Student: The binder covers a surface of strands, loops and short helical stretches on a Paenibacillus phage protein of the TIGR01671 family. It is an antibody Fv, numbered sequentially along each chain.

Target: MGRENKFRGRRKNGEWMYGSLVISSEGDTHIIDHKSWHKWQVDPKTVGQFIGLTDKNGREVYSHDLVEDENGIGEVEWVQEHCAYLVFTRNPSQYHRLESDGQLSQTVVVGNAIDNPELIEV

Starting Fv: VH: QVQLVQSGAEVKKPGASVKVSCKGSGYTFKYHWMHWVRQAPGQRLEWIGEIYPNSGKTKYNQKFKGRVTLTVDISASTAYMELSSLRSEDTAVYYCARITVYVGIDIWGQGTLVTVSS VL: DVVMTQSPLSLPVTPGEPASISCRSSQSLVDSLGRKFLNWYLQKPGQSPQLLIYGASNRFSGVPDRFSGSGSGTDFTLKISRVEAEDVGVYYCMQDAGSPYTFGQGTKVEIK

The predicted pose of the binder on its target:
């Protein structure tokens, strides 16, 4: 595995936690913050993995991030059938691969699907 | 909250041009495709084209063959449709709209009547 | 261009009775992920079009549950379980599977 293994999740109060993902035997979902080592309960529907790439501004890209290129905004999602992260655009309803050159020179994180549903029209 | 407000009715002569404006409010204008659709009297709706404001990327119905130009002014949250070389058959109500219907977004302007007559 | 064909083009109805409108496309409106790019609009007299159904079967926000959509591939149907007086107008199917987006001829629904 050539990338840092890290995750994020959102707490009930809206705060994002970044760090290590822990799922208990009962299914409870937590993020361990690497600075404090505190375990924080997060909404499992908000959990996203760092995909191992940064956008053109150096911002780390996570699953469920909304990214923009010249064709508009799309959501970064893992697609098992492709064994890849894809960008799902909402106008038109298409998908495409992230840039294949190993850089995201055309791509900017503009939000995420949990905090910014208005950017993907829901 | 989300509104699209269009410029007023226009009367033009054949061969002239018209530029219809569409001001969006209540949303982040630059991140959403703007579509243009027209309806001639008694006719079906006809899609003209679309523009992504933040990049300026456009797609046009080839039926208009270079007579239509879509532009935006992001600082004014306003989209424009210019139709040149007007003919009498261009008489229609012109709508701007946010049409991302796959995900259930559908907001239309009030329409702008463009009348082309000698 | 994808040709959209509606039937009937005129549909006089009695209030309280069901109504059904058919839409056929010249090409499939379903993508490789199973998403359906068929939408239904109502244009009431003197108004802008309003979305009723998107993705073949999803009711738009605020649309009464007497409206339902179904279909796949090239054949789609809008049903109104009990027509009300406020439902009069012209109904259009529309595809957004590919550019240019195209509309059907319209079905005029009116109270008889």
């Amino acid at each position: 595995m050539g990338r840092e293994n890290k995750f994020r999740g959102r707490r009930k109060n809206g705060e994002w936690m970044y760090g290590s993902l822990v799922i208990s035997s009962e299914g409870d979902t937590h993020i361990i913050d690497h600075k404090s080592w505190h375990k924080w309960q997060v909404d499992p529907k908000t959990v996203g993995q760092f995909i191992g790439l940064t956008d053109k501004n150096g911002r780390e890209v996570y699953s469920h991030d909304l990214v923009e290129d010249e064709n508009g905004i799309g959501e970064v999602e893992w697609v098992q059938e492709h064994c890849a992260y894809l960008v799902f655009t909402r106008n038109p309803s298409q998908y495409h691969r992230l840039e294949s050159d190993g850089q995201l020179s055309q791509t900017v994180v503009v939000g995420n699907a949990i905090d910014n549903p208005e950017l993907i029209e829901v | 909250q989300v509104q699209l407000v269009q410029s007023g009715a226009e009367v033009k002569k054949p061969g002239a041009s018209v530029k219809v404006s569409c001001k969006g409010s209540g949303y982040t204008f630059k991140y959403h495709w703007m579509h243009w659709v027209r309806q001639a009297p008694g006719q079906r709706l006809e899609w003209i084209g679309e523009i992504y404001p933040n990049s300026g990327k456009t797609k046009y119905n080839q039926k208009f063959k270079g007579r239509v130009t879509l532009t935006v002014d992001i600082s004014a949250s306003t989209a424009y449709m210019e139709l040149s070389s007007l003919r009498s058959e261009d008489t229609a109500v012109y709508y701007c709209a946010r049409i991302t219907v796959y995900v259930g977004i559908d907001i239309w302007g009030q329409g702008t009547l463009v009348t082309v007559s000698s | 261009d994808v040709v959209m064909t509606q039937s009937p083009l005129s549909l006089p109805v009695t209030p309280g009775e069901p109504a059904s409108i058919s839409c056929r496309s010249s090409q499939s409106l379903v993508d490789s992920l199973g998403r359906k790019f068929l939408n239904w609009y109502l244009q009431k007299p003197g108004q802008s079009p309003q979305l009723l159904i998107y993705g073949a079967s999803n009711r738009f926000s605020g649309v009464p549950d007497r409206f339902s959509g179904s279909g796949s591939g090239t054949d789609f149907t809008l049903k109104i379980s009990r027509v009300e007086a406020e439902d009069v107008g012209v109904y259009y199917c529309m595809q957004d599977a590919g550019s240019p987006y195209t509309f059907g001829q319209g079905t005029k629904v009116e109270i008889k």

Tutor: Every structure and binding verdict here comes from a computed interface, with no experiment behind it. Each design is compared with the template, the best one so far.

Student: We begin with VH Y52L and VL R35E. VH Tyr52, in CDR-H2, hydrogen-bonds to target Glu68 and rests against it and Gly72. VL Arg35, in CDR-L1, only grazes target Phe88, Ser93 and Tyr95. What happens?

Tutor: Predicted affinity decreases. No reliable pose emerges, and this pair alone cannot show which substitution is responsible.

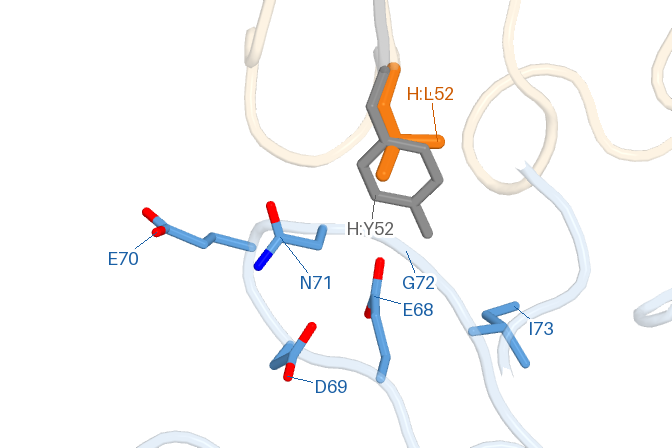
VH Y52L is overlaid on the template's pose near target Glu68 and Gly72, with the old side chain gray, the new one orange and target residues blue. The close-ups each come from a single predicted structure, whose polar contacts are dashed; a bond that most other predictions lack is treated as absent in the text.

Student: In CDR-H2, VH Lys57 forms a salt bridge with target Glu70 and a hydrogen bond with Asn71. What about K57D?

Tutor: It is predicted to weaken binding. The new contacts are uncertain, but aspartate would put a negative charge beside target Glu70, probably turning attraction into repulsion.

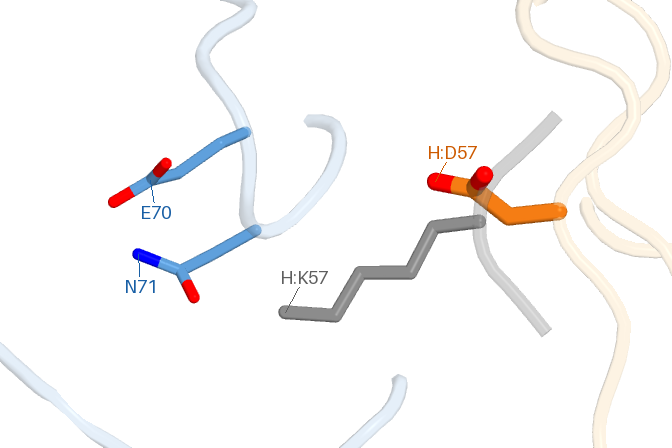
VH K57D is shown with target Glu70 and Asn71.

Student: And VH Y52L alone, replacing the ring that meets target Glu68 and Gly72?

Tutor: Predicted binding is reduced, and the model cannot place the Fv with confidence. Leucine has neither the hydroxyl nor the flat ring, so both bonding and packing may suffer.

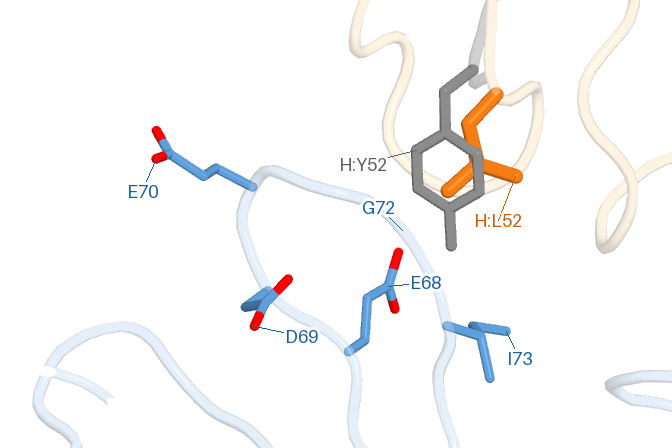
VH Y52L is shown with target Glu68 and Gly72.

Student: VL R35K changes the arginine that brushes target Phe88, Ser93 and Tyr95. How does it fare?

Tutor: This design is less likely to bind, by the model, and has no dependable pose. Positive charge alone seems insufficient, though such faint contacts don't explain the result.

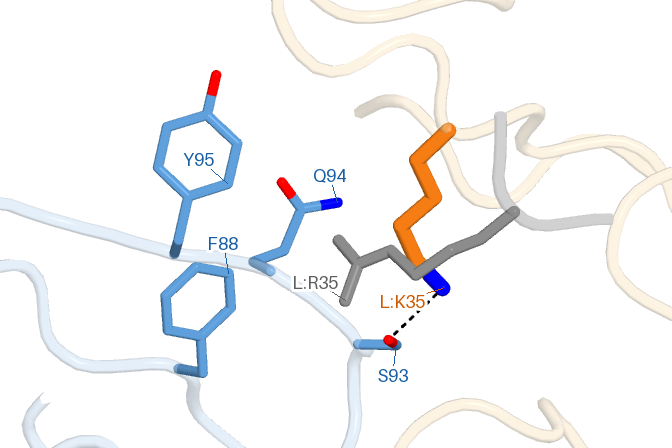
VL R35K appears beside target Phe88, Ser93 and Tyr95.

Student: Next is VH Y52F/R98N. Tyr52 bonds to target Glu68, while Arg98, in CDR-H3, makes a salt bridge with target Glu121.

Tutor: The pair is predicted to diminish binding, leaving the pose unresolved. Each substitution removes a group that engages a target glutamate, and either loss could matter.

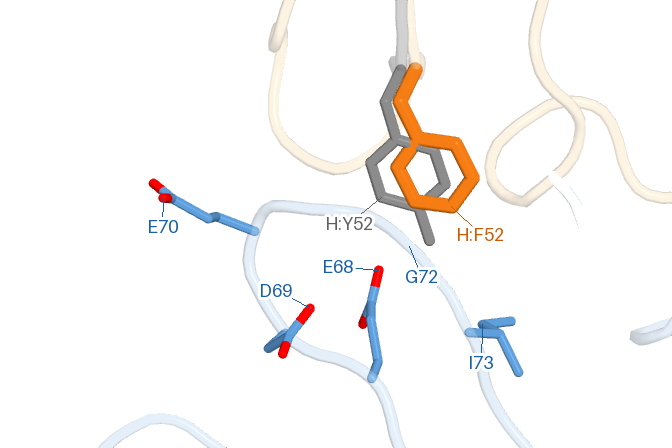
VH Y52F is laid onto the template's pose near target Glu68 and Gly72.

Student: What does VH Y52F do by itself against target Glu68 and Gly72?

Tutor: Predicted affinity decreases, again without a trustworthy pose. Phenylalanine lacks only the hydroxyl, so this and the leucine result both suggest that the hydrogen bond to target Glu68 matters.

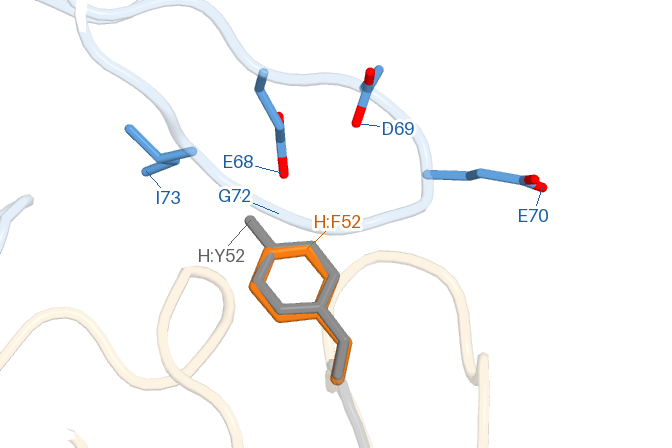
VH Y52F is overlaid on the template's pose beside target Glu68, Gly72 and Ile73.

Student: VH Trp33, in CDR-H1, lies against target Asn71 and Asn91 and hydrogen-bonds to their backbones. What about W33F?

Tutor: Predicted binding is reduced, and the placement is uncertain. The likely reason is that phenylalanine is smaller and has no ring NH to donate a hydrogen bond.

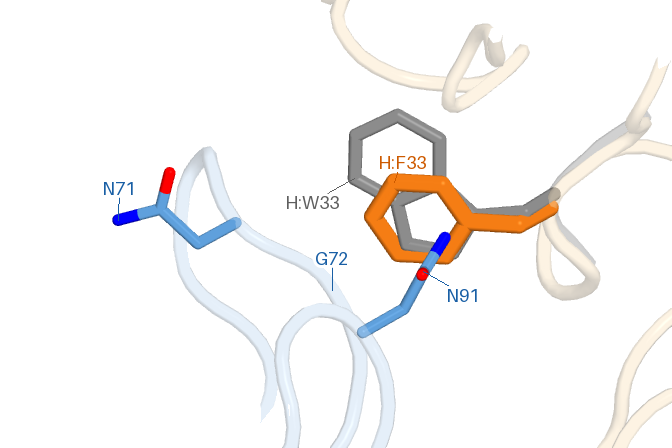
VH W33F is shown with target Asn71 and Asn91.

Student: Suppose VH W33F comes with VL R35G, changing both that tryptophan and the arginine skimming target Phe88, Ser93 and Tyr95.

Tutor: That is also predicted to weaken binding, with no convincing pose. Removing the VL side chain apparently fails to make up for the tryptophan. The starting Fv remains the template.

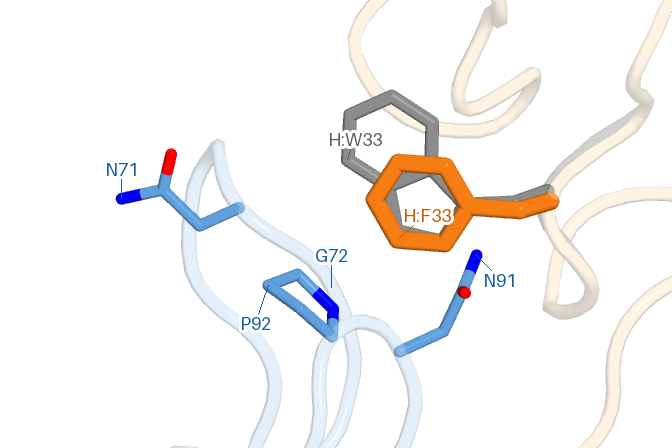
VH W33F is laid onto the template's pose near target Asn71, Asn91 and Pro92.

Student: VL Ser32, in CDR-L1, scarcely reaches target Tyr95. What does S32I do?

Tutor: Predicted affinity increases greatly, and this becomes the template. The isoleucine only grazes target His82, but contacts appear elsewhere: VH Glu50 hydrogen-bonds to target Asn91, while VH Ile99 and the backbone of VH Val101 engage target Arg90. The Fv may settle differently, since the isoleucine's own contacts don't explain the gain.

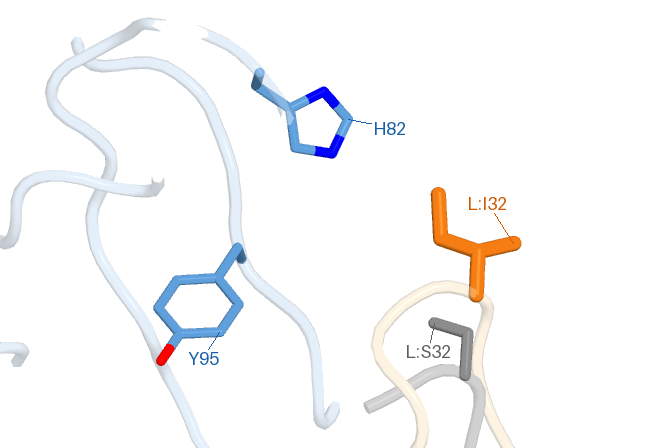
VL S32I is shown with target His82 and Tyr95.

Student: Now VH I99D/Y102K, in CDR-H3. Ile99 rests on target Arg90. Tyr102 hydrogen-bonds to target Glu75 and Glu77, lies against Phe88 and Ile120, and bonds through its backbone to Arg90.

Tutor: Predicted binding is improved, so both substitutions join the template. VH Lys102 forms a salt bridge with target Glu75, keeps the Arg90 bond and pairs backbone to backbone with Ile120. VH Asp99 hardly meets the target. Lysine plausibly suits this acidic patch, but neither substitution is tested alone.

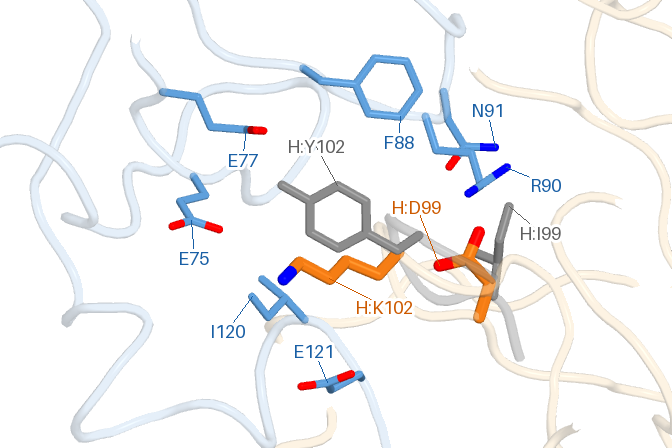
VH I99D/Y102K is shown with target Glu75, Arg90, Ile120 and Glu121.

Student: What about VH K59S/V103N? Lys59, in CDR-H2, lightly brushes target Asn91 and Pro92, and Val103, in CDR-H3, sits against target Glu121.

Tutor: By the model, this design is less likely to bind. VH Ser59 has no lasting contact and VH Asn103 only skims the target, while VH Val101 loses its packing against target Phe88. Looser CDR-H3 packing may outweigh the contacts gained elsewhere.

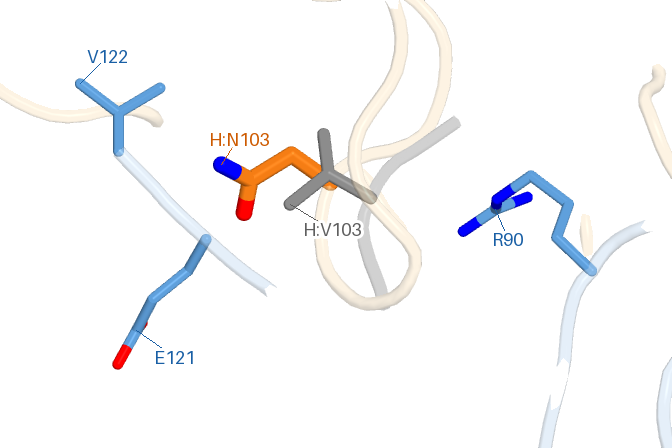
VH V103N appears beside target Arg90, Glu121 and Val122.

Student: Next, VH T100S with VL R35N. VH Thr100 bonds to the backbone of target Ile120 and touches it and Glu121. In this template, VL Arg35 makes a salt bridge with target Glu77, lies against Phe88 and Tyr95, and hydrogen-bonds to Tyr95.

Tutor: Together they are predicted to diminish binding. VH Ser100 keeps the hydrogen bond without the packing, and VL Asn35 retains only a faint touch on target Tyr95. Losing arginine's reach and charge is a plausible cause, though it isn't isolated.

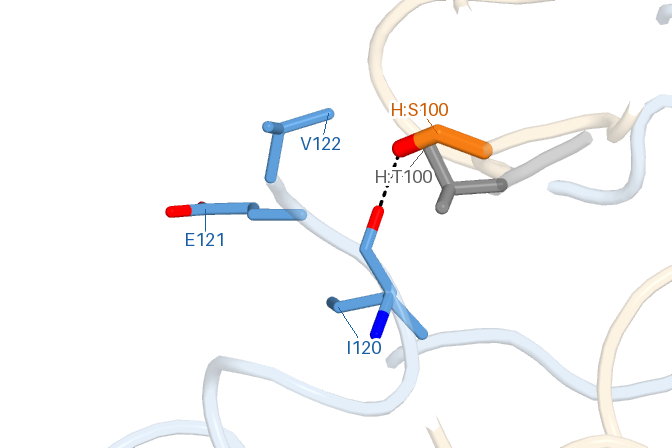
VH T100S is shown with target Ile120, Glu121 and Val122.

Student: And VH V101D with VL F37I? VH Val101 nestles against target Phe88, Thr89 and Ile120, its backbone bonding to Arg90. VL Phe37, in CDR-L1, contacts target Phe88 and Ser93.

Tutor: Predicted affinity decreases sharply, and no reliable pose remains. Burying a charge among nonpolar residues is usually costly, and losing the aromatic ring could add to the damage.

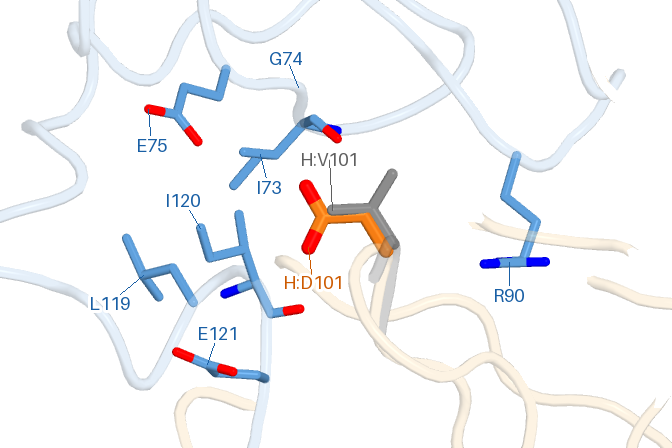
VH V101D is overlaid on the template's pose near target Glu75, Arg90 and Ile120.

Student: How about VH Y31W with VL D31I? VH Tyr31, in CDR-H1, covers target Glu68, Ile73, Val110 and Leu119. VL Asp31, in CDR-L1, just reaches target Tyr95.

Tutor: Predicted binding is greatly reduced. Yet the tryptophan hydrogen-bonds to target Glu68 and keeps the nonpolar contacts, and the isoleucine meets target Gln94. VH His32, Glu50 and Thr100 lose some packing while VL Ile32 gains some, so the contacts don't readily explain so large a drop.

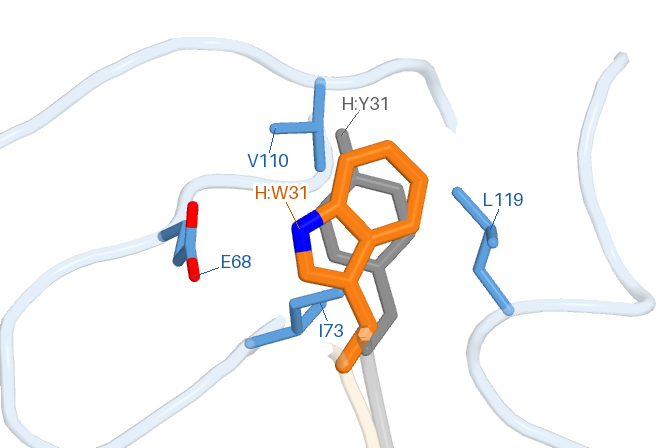
VH Y31W is shown with target Glu68, Ile73, Val110 and Leu119.

Student: What does VH K59Q do, where the lysine grazes target Asn91 and Pro92?

Tutor: Predicted binding is essentially unchanged, and the template stays. Glutamine makes no steady contact, suggesting that the lysine contributes little in this template.

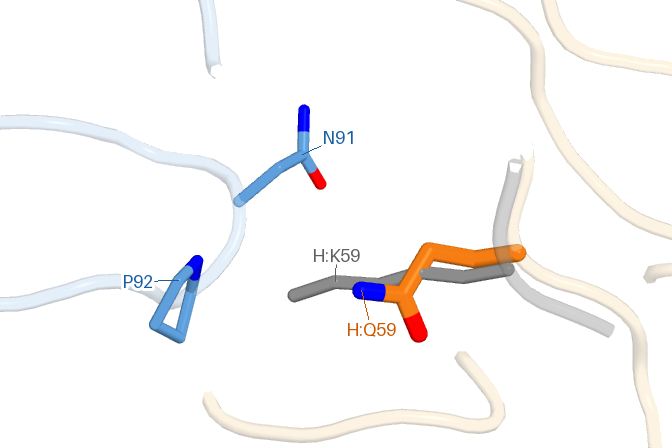
VH K59Q appears beside target Asn91 and Pro92.

Student: Then VH T100S/D106N, both in CDR-H3. Thr100 engages target Ile120 and Glu121, and Asp106 leans on target Val122.

Tutor: This pair is predicted to strengthen binding and is carried forward. VH Ser100 now bonds to the backbone of target Glu121, and VH Asn106 only brushes Glu121 and Val122. Removing a negative charge near the target's acidic end may help. Since T100S also appears in a losing pair, serine can't be assumed to help alone.

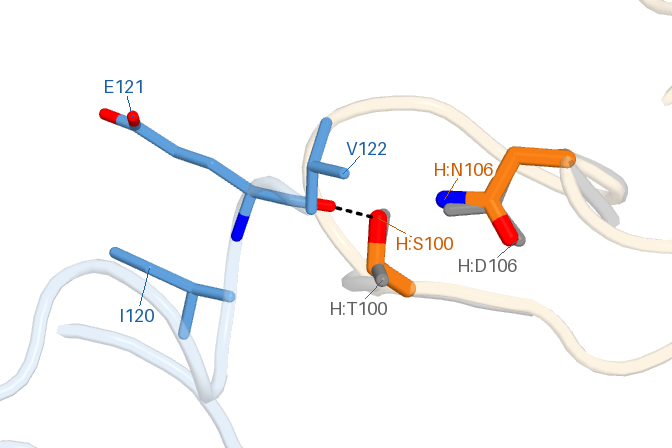
VH T100S/D106N is shown with target Ile120, Glu121 and Val122.

Student: What about VH S100D with VL A97R? The serine holds target Glu121, and the alanine, in CDR-L3, is at the edge of contact with target Ser93.

Tutor: That design is far less likely to bind, by the model. VH Asp100 lies against target Glu121 and Val122 and bonds to the latter's backbone, while VL Arg97 remains marginal. Repulsion from target Glu121 could be responsible, but the two effects can't be separated.

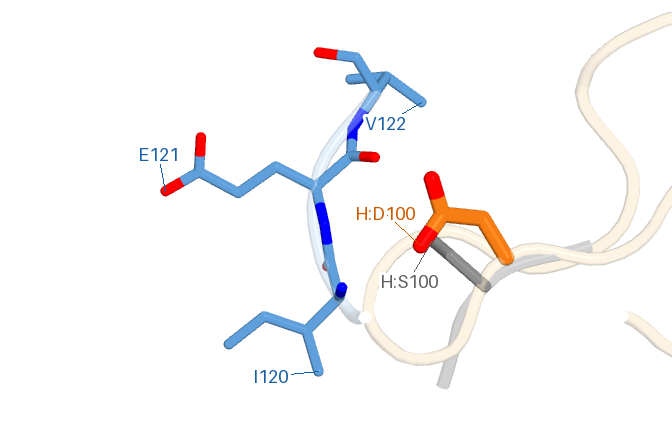
VH S100D is shown with target Ile120, Glu121 and Val122.

Student: Which design is best overall?

Tutor: The one carrying VH I99D/T100S/Y102K/D106N and VL S32I, whose predicted binding is greatly improved over the start, with a confidently modelled interface.

Its sequence is: VH: QVQLVQSGAEVKKPGASVKVSCKGSGYTFKYHWMHWVRQAPGQRLEWIGEIYPNSGKTKYNQKFKGRVTLTVDISASTAYMELSSLRSEDTAVYYCARDSVKVGINIWGQGTLVTVSS VL: DVVMTQSPLSLPVTPGEPASISCRSSQSLVDILGRKFLNWYLQKPGQSPQLLIYGASNRFSGVPDRFSGSGSGTDFTLKISRVEAEDVGVYYCMQDAGSPYTFGQGTKVEIK

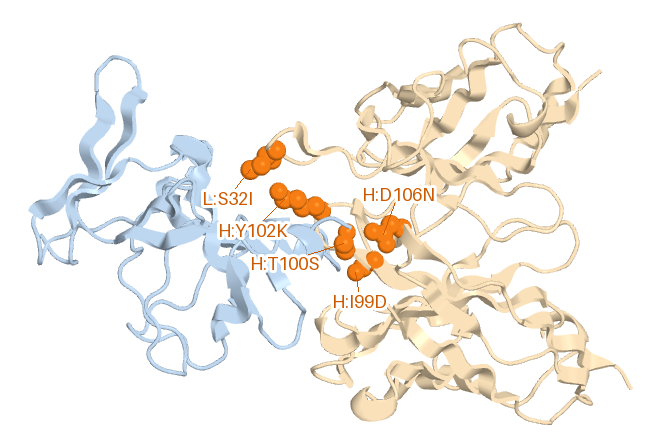
The whole complex shows the target in pale blue and the binder in pale orange, with side chains that differ from the start as orange spheres.

Student: So what does this target want from a binder?

Tutor: The predictions favor hydrogen-bond donors and positive charges facing its glutamates: VH Tyr52 and Asn54 at target Glu68, VH Lys57 at Glu70, and VH Lys102 at Glu75 and Glu121. They also favor VH Trp33 against target Asn71.

For packing, the best model uses VH Tyr31 over target Ile73, Val110 and Leu119, and gathers VH Val101, VL Phe37 and VL Arg35 around target Phe88. Isoleucine at VL 32 is favored too, apparently indirectly.

The predictions argue against removing the donors at VH 33 and 52, replacing VL Arg35, or putting aspartate at VH 57. Paired substitutions also cast doubt on tryptophan at VH 31 and aspartate at VH 100 or 101. The best design does carry VH Asp99, which hardly meets the target, so the caution about acids applies where they would face a glutamate or be buried.